Reading a nanobody interface on a folate pathway enzyme

The surface this nanobody covers combines an arginine-bearing helix, an exposed stretch of strand with its adjoining loop, and a patch of hydrophobic and charged side chains on neighbouring strands. It belongs to 2-amino-4-hydroxy-6-hydroxymethyldihydropteridine diphosphokinase from Bacillota. All structures and binding effects here are computed estimates that experiments would have to confirm.

Target sequence: MSRAVLSLGSNLGDREKNIRGAIRSLSLLPHTNCLKISDIYETEPVGFADQPLFLNAAAIIETQLTPHALLGACLGIEAALGRVRKFQNGPRVIDIDLLVYENITLNHSELTLPHPRMGERGFVLVPLADLFPDGNVLGFDFSRAIQRKKHDGVRKYKIPSP

Starting nanobody: EVQLQASGGGLVQPGGSLRLSCAASGITISDYTMSWYRQAPGKQREVVATIFDNGLTIYQDSVEGRFTISRDMAKNTVYLQMNSLKPEDTAVYFCNALDVENLRLNYWGQGTQVTVSS

Here is the predicted structure of the unmutated complex.
């Protein structure tokens, strides 16, 4: 069993239901369990500002799937959940990004691990800090990125119980 | 000496309700990801409901809207409220606690039988 870190995002439809549905679908994958999830955050879109706000979360899973098999499963879940909506001509209902796979560095045309842009994205780094407060993401050091790029257009969506 | 004591199973007619309890000792349940699993005869054990340490809940599609996972911190107990029970819910139910600081360390309770027969 290997651990992996995923980023989840939704800006269409019932965004929270979409994130919960993605986590549920990941837990149905062969030899795969969701171990921990961050709080959910509401985030401002990057690049094109005239689109709905995102909800974002991060998750730690364990799996026997290889990195490419896990990527394929994530793409399959995105497609399946996008089709559950009656309308499909627009932003995807759910994005599932593979950020880190334990002890694996890859630079392939289909998959680069660690994810090449995760250290630049507050909507990734803020939820990651819930899971990895010291910035050690399964052996990869993101401590400086987490310290520098927090809270830019990112706020908690669900408040944890006191 | 972590112990998870599952109880509340039994025989019920379709459409009925049961509440399963998982009383924990040796751990504080708010520091754990708590799950209910079930195993029907001849099938693999499957996750039914999960409550993460931050309180977020996730359900298997077939039970969503009928089952509710919850926690009572004062009793250090996790519950599974099962409503509108169907024969396909017949299984042995297990609770599981996953340590959020050591994500490879988890504990299992003994199973409790739920039988839904017409």
């Amino acid at each position: 069993m290997s651990r992996a870190v995923l980023s989840l995002g939704s800006n269409l439809g019932d965004r929270e239901k979409n994130i919960r549905g993605a986590i549920r679908s990941l837990s149905l994958l062969p030899h795969t369990n969701c171990l921990k999830i961050s709080d959910i955050y509401e985030t401002e879109p990057v690049g094109f500002a005239d689109q709905p706000l995102f909800l974002n979360a991060a998750a730690i899973i364990e799996t026997q799937l290889t990195p490419h098999a896990l990527l394929g499963a994530c793409l399959g879940i995105e497609a399946a959940l996008g089709r559950v909506r009656k309308f499909q001509n627009g932003p995807r209902v759910i994005d599932i990004d593979l950020l880190v796979y334990e002890n694996i560095t890859l630079n392939h045309s289909e998959l680069t691990l660690p994810h090449p842009r995760m250290g630049e994205r507050g909507f990734v780094l803020v939820p990651l800090a819930d899971l990895f407060p010291d910035g050690n993401v399964l052996g990869f050091d993101f401590s400086r990125a987490i310290q520098r790029k927090k809270h830019d257009g990112v706020r908690k969506y669900k408040i944890p119980s006191p | 000496e972590v112990q998870l004591q599952a109880s509340g199973g039994g025989l019920v007619q379709p459409g009925g309700s049961l509440r399963l309890s998982c009383a924990a000792s040796g751990i504080t349940i708010s520091d754990y990801t708590m799950s209910w699993y079930r195993q029907a005869p001849g099938k693999q054990r499957e996750v039914v409901a999960t409550i993460f340490d931050n309180g977020l809940t996730i359900y298997q599609d077939s039970v969503e809207g009928r089952f509710t996972i919850s926690r009572d911190m004062a009793k250090n107990t996790v519950y599974l409220q099962m409503n509108s029970l169907k024969p396909e819910d017949t299984a042995v139910y297990f609770c599981n606690a996953l340590d959020v600081e050591n994500l490879r360390l988890n504990y299992w309770g003994q199973g409790t039988q739920v039988t839904v027969s017409s």

Numbering is sequential along each chain, with no antibody scheme. Substitutions are always in the binder, and each mutant is built on and compared with the incumbent, the best design so far.

Q: The L103->F/R104->D mutant and the starting design are predicted to bind about equally. True or false?

A: False; the mutant is predicted to bind better. In CDR3, L103 rests on target L35 and I60, and the larger F103 also reaches target R3 and K36. R104 sits near the like-charged target R3, whereas D104 forms a salt bridge with it, at the price of the old bridge to target E102. Broader packing and matched charges may both help. This mutant becomes the incumbent.

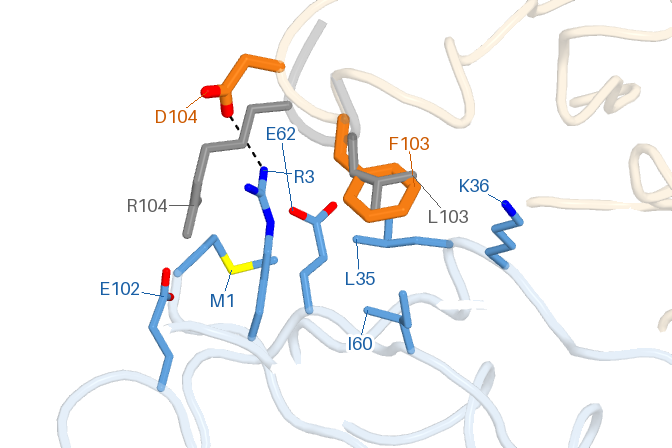
L103->F/R104->D near target R3, L35, K36 and I60, with old side chains gray, new ones orange and target residues blue. Here and below, any dashes link polar atoms that lie close in one sampled model; the description keeps to bonds found in a majority of the models.

Q: Does N54->L make the modelled association less stable?

A: Yes, it becomes less stable. N54 in CDR2 hydrogen bonds to target D39 and the backbone of target I37 and S38. Leucine has no polar group to offer and merely leans on S38, which probably explains the loss. The bridge from binder D104 to target R3 also disappears. N54 stays.

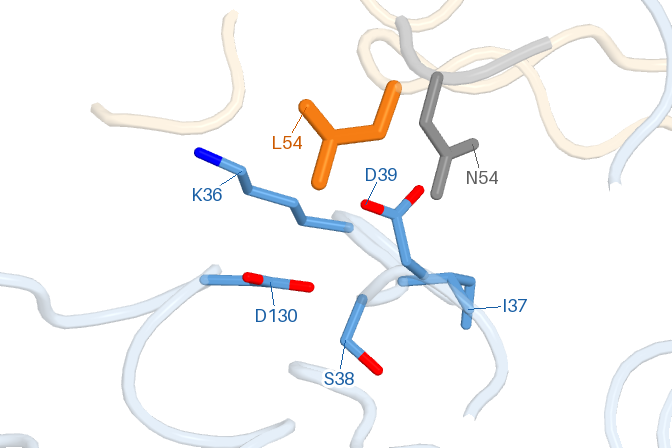
N54->L beside target I37, S38 and D39.

Q: Is F103->Y predicted to disrupt association with the target?

A: Yes, association is disrupted. The ring keeps target R3 but leaves L35, K36 and I60, and binder D104 loses its salt bridge. The added hydroxyl may be hard to accommodate against this partly hydrophobic patch. F103 stays.

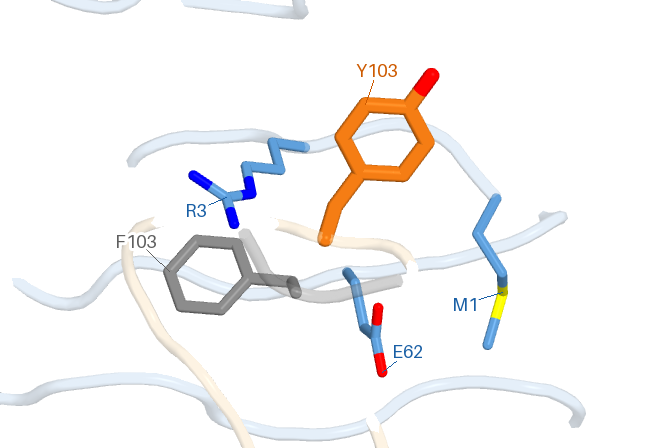
F103->Y near target M1, R3 and E62, with the old binder laid onto the new pose.

Q: With V100->A, would the computed complex be more or less stable?

A: More stable. V100 in CDR3 packs against target K36. A100 instead hydrogen bonds to it through the backbone, and binder E101 gains a salt bridge to the same lysine. A smaller side chain may let the loop settle closer. The mutant takes over as incumbent.

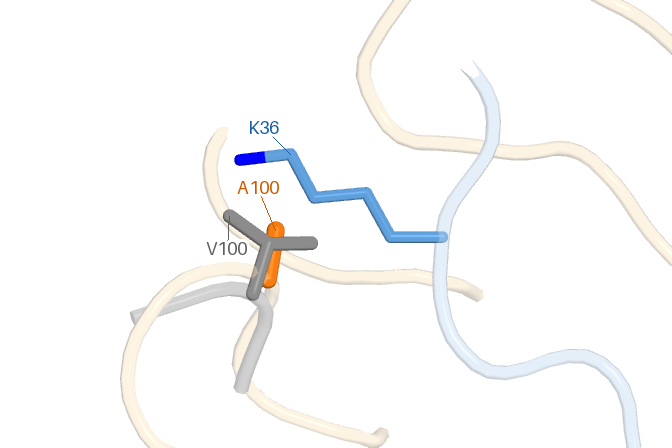
V100->A beside target K36.

Q: The D53->Q/Y59->W mutant and the incumbent are predicted to bind about equally. True or false?

A: False; the mutant is predicted to bind worse. Position 53 in CDR2 only grazes target K36 either way. W59 keeps the backbone hydrogen bond to target R24 and adds packing on target R20. However, binder I58 and E64 lose R24, with E64 turning to target K17, and binder A100 loses its hydrogen bond. The larger ring may shift the fit along the helix, though the two substitutions cannot be separated. Neither is kept.

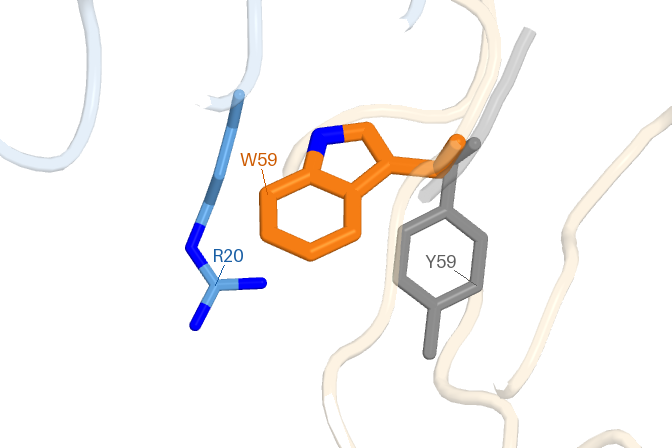
Y59->W beside target R20.

Q: Does A100->W make the predicted association less stable?

A: Yes, much less stable. Tryptophan packs on target L35 and K36, but the backbone hydrogen bond and binder E101's salt bridge to K36 both go. Binder L56 and D61 lose packing too, suggesting that this much bulk displaces the binder. A100 stays.

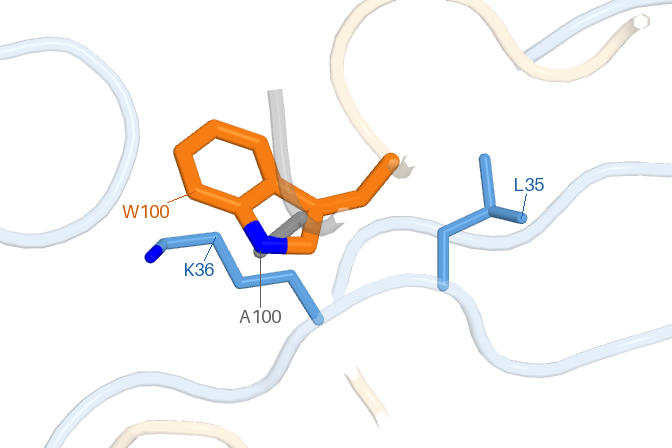
A100->W near target L35 and K36, with the old binder laid onto the new pose.

Q: Does A100->E disrupt the modelled association?

A: Yes, severely. An acid beside target K36 looks attractive, yet E100 only packs against it, and both the backbone hydrogen bond and binder E101's bridge are lost. The position seems to lack room for a long side chain, even one of complementary charge. The incumbent stands.

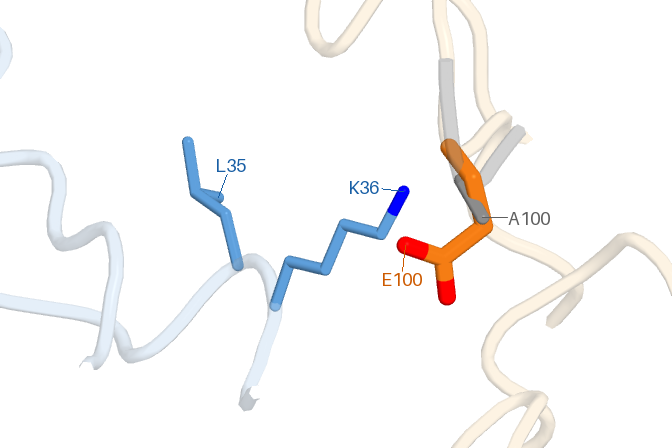
A100->E near target L35 and K36.

Q: With L56->E/Y59->D, would the predicted complex be more or less stable?

A: Far less stable. In the incumbent, L56 of CDR2 lies against target R20, I37 and I40, and the backbone of Y59 bonds to target R24. The mutant cannot be placed reliably, so its contacts are unknown. Putting a charge against the isoleucines is one plausible cost. Both substitutions are dropped.

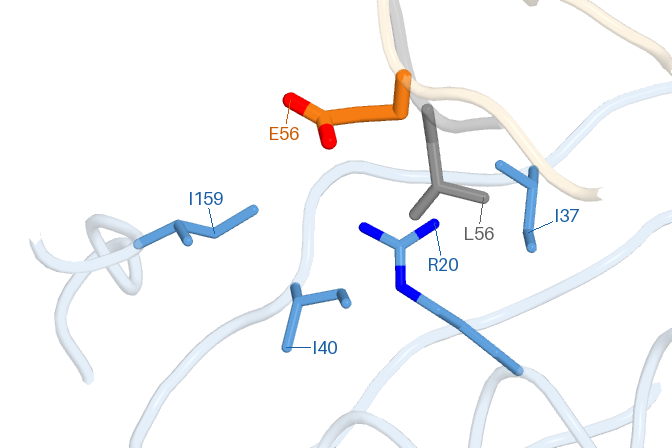
L56->E near target R20, I37, I40 and I159, with the mutant laid onto the earlier design's pose.

Q: The F52->Y/N106->R mutant and the incumbent are predicted to bind about equally. True or false?

A: False; the mutant is predicted to bind better. Y52 in CDR2 retains phenylalanine's packing on target C34, K36 and I37, adds L35, and hydrogen bonds to the C34 backbone. In CDR3, N106 has no lasting contact, while R106 forms a salt bridge with target E62 despite lying near the positive target R3. Binder T57 also gains a hydrogen bond to target R20. Either substitution could account for the gain, and both enter the incumbent.

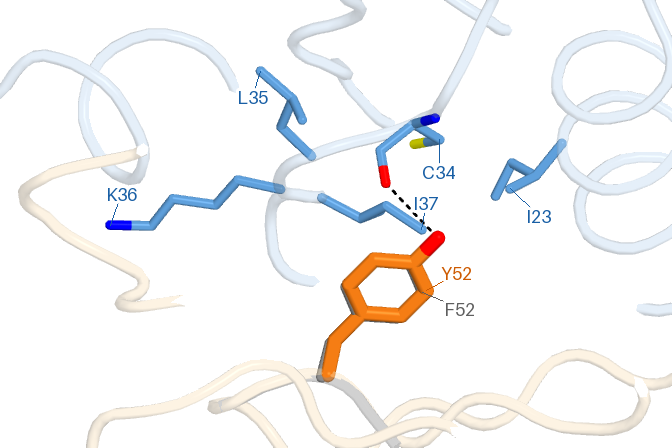
F52->Y near target I23, C34, L35, K36 and I37.

Q: Does T57->W make the computed association less stable?

A: No, stability is about the same. This CDR2 position keeps its backbone hydrogen bond to target R20 and trades threonine's additional hydrogen bond for packing on target R20 and P162. The exchange appears roughly even, and T57 stays.

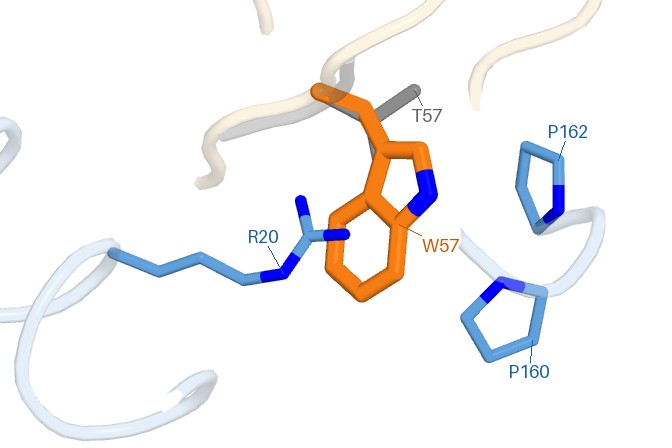
T57->W near target R20, P160 and P162.

Q: Is Y52->G predicted to disrupt association?

A: Yes, severely. Glycine removes the ring that covers target C34 through I37, along with its hydrogen bond, and no dependable binding arrangement emerges. The ring is probably an anchor, though glycine may also loosen the loop. Y52 stays.

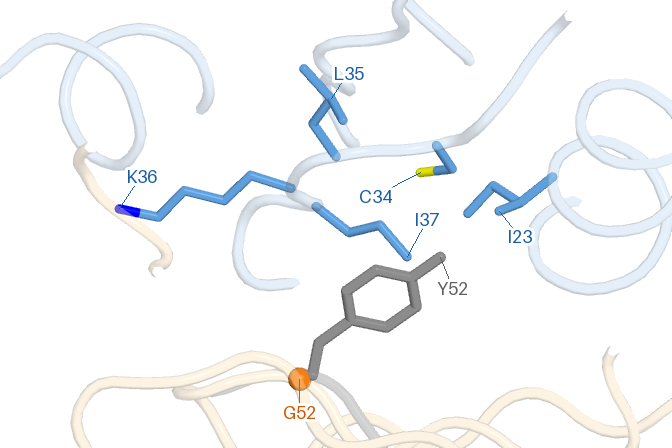
Y52->G near target I23, C34, L35, K36 and I37.

Q: With L56->D/Y59->Q, would the modelled complex be more or less stable?

A: Far less stable. D56 forms a salt bridge with target R20 and still touches I37, but gives up I40. Q59 loses the backbone bond to target R24 and only brushes it, while binder T57 and D61 also lose contacts with the helix. The new charge pair apparently cannot repay these losses, although neither substitution can be blamed alone. The incumbent stands.

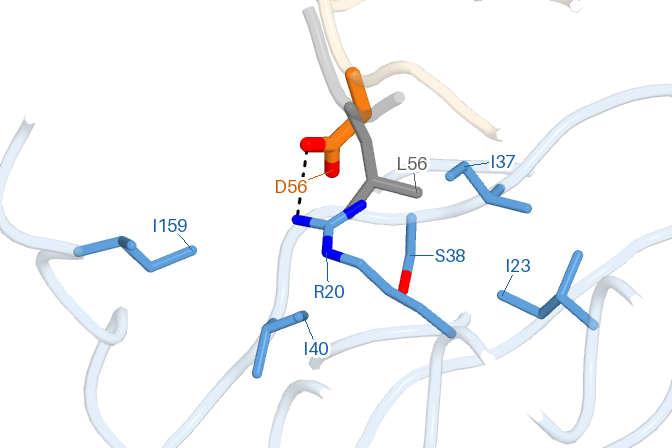
L56->D near target R20, I37 and I40.

Q: The F103->S mutant and the incumbent are predicted to bind about equally. True or false?

A: False; the mutant is predicted to bind far worse. Serine reaches only target L35, leaving R3, K36 and I60, and binder A100 loses its backbone bond. Together with the tyrosine result, this suggests that the site prefers a large, wholly nonpolar side chain. F103 stays.

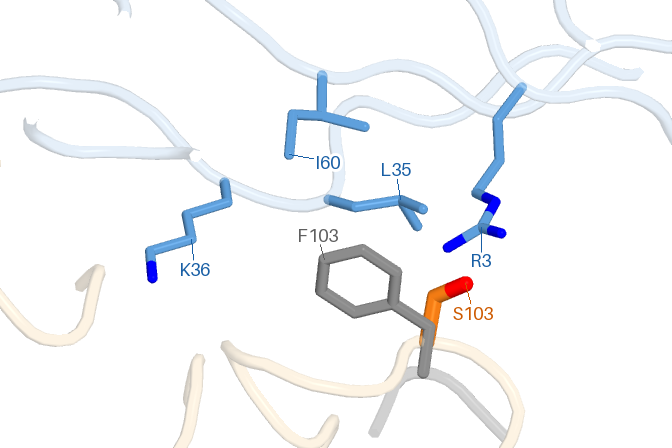
F103->S near target R3, L35, K36 and I60.

Q: Does E101->T make the predicted association less stable?

A: No, stability is about the same. Threonine gives up the salt bridge to target K36 and finds no steady partner, but binder D53 now pairs with that lysine, perhaps compensating. E101 is retained, though its bridge looks replaceable.

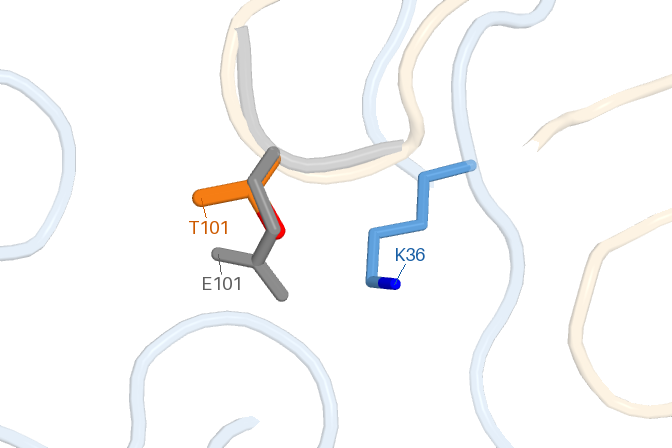
E101->T beside target K36.

Q: Does Y52->Q/L56->F disrupt the computed association?

A: Yes, severely. Q52 hydrogen bonds to the backbone of target I37 but loses tyrosine's packing and its bond to C34. F56 keeps target R20 and I40 and exchanges I37 for I159. Binder T33 and N54 also lose their bonds to the target backbone. Losing the ring at 52 fits the glycine result, but F56 may contribute. Neither is kept.

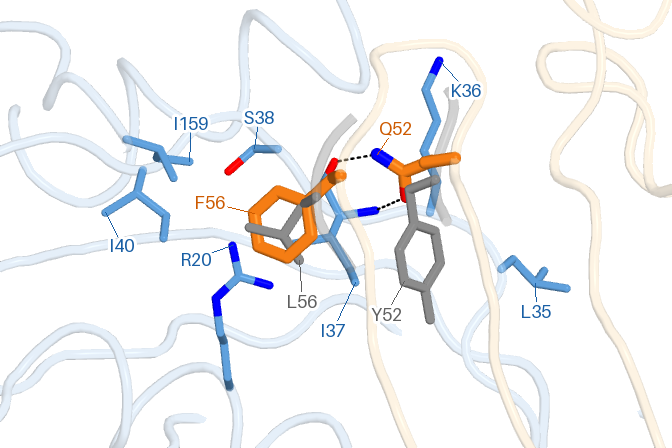
Y52->Q/L56->F near target R20, L35, K36, I37, S38, I40 and I159.

Q: With A100->V, would the predicted complex be more or less stable?

A: About equally stable. Valine replaces the backbone bond to target K36 with packing, while binder L56 loses target I40 and binder T57 loses a hydrogen bond. Alanine's earlier advantage is not evident in this background, and the contacts do not explain why. A100 stays.

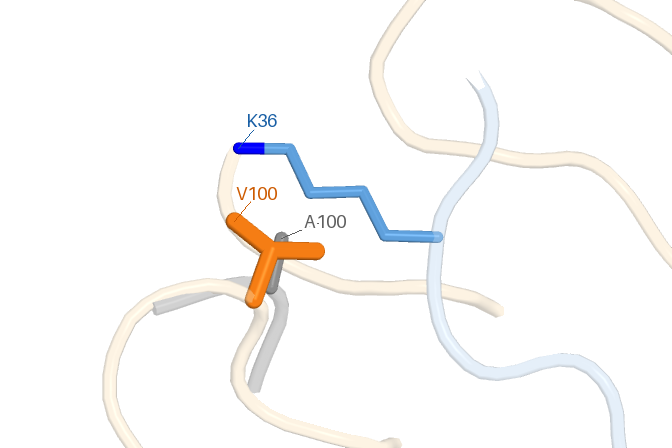
A100->V beside target K36.

The best design overall carries F52->Y/V100->A/L103->F/R104->D/N106->R. It is predicted to bind far better than the start, with a confidently modelled interface.

Final nanobody: EVQLQASGGGLVQPGGSLRLSCAASGITISDYTMSWYRQAPGKQREVVATIYDNGLTIYQDSVEGRFTISRDMAKNTVYLQMNSLKPEDTAVYFCNALDAENFDLRYWGQGTQVTVSS

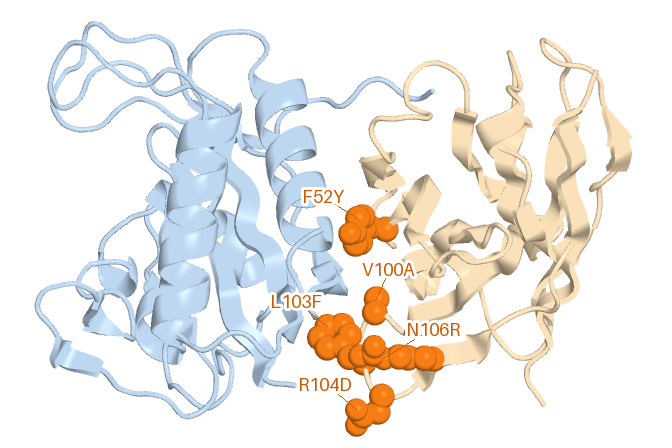
The final complex, with the target pale blue, the binder pale orange and side chains that differ from the start as orange spheres.

The predictions favor a binder that covers the target's C34 to D39 stretch with both packing and hydrogen bonds. That means an aromatic ring at binder position 52, asparagine at 54, and a small residue, alanine or valine, at 100. Phenylalanine at 103 suits the patch around target L35 and I60. The best design also matches target R3 with D104 and target E62 with R106, though neither is tested alone. Along the target helix it keeps hydrophobic L56 and I58, Y59, and the framework acids D61 and E64 facing target R24. Binder positions 57 and 101 tolerate the substitutions tried.

The predictions disfavor removing the ring at 52, leucine at 54, long or bulky side chains at 100, and serine or tyrosine at 103. Acids at 56 fare badly too, though only tried alongside changes at 59. Although this surface is rich in positive charge, an added acid appears useful only where it preserves the packing and backbone bonds around it.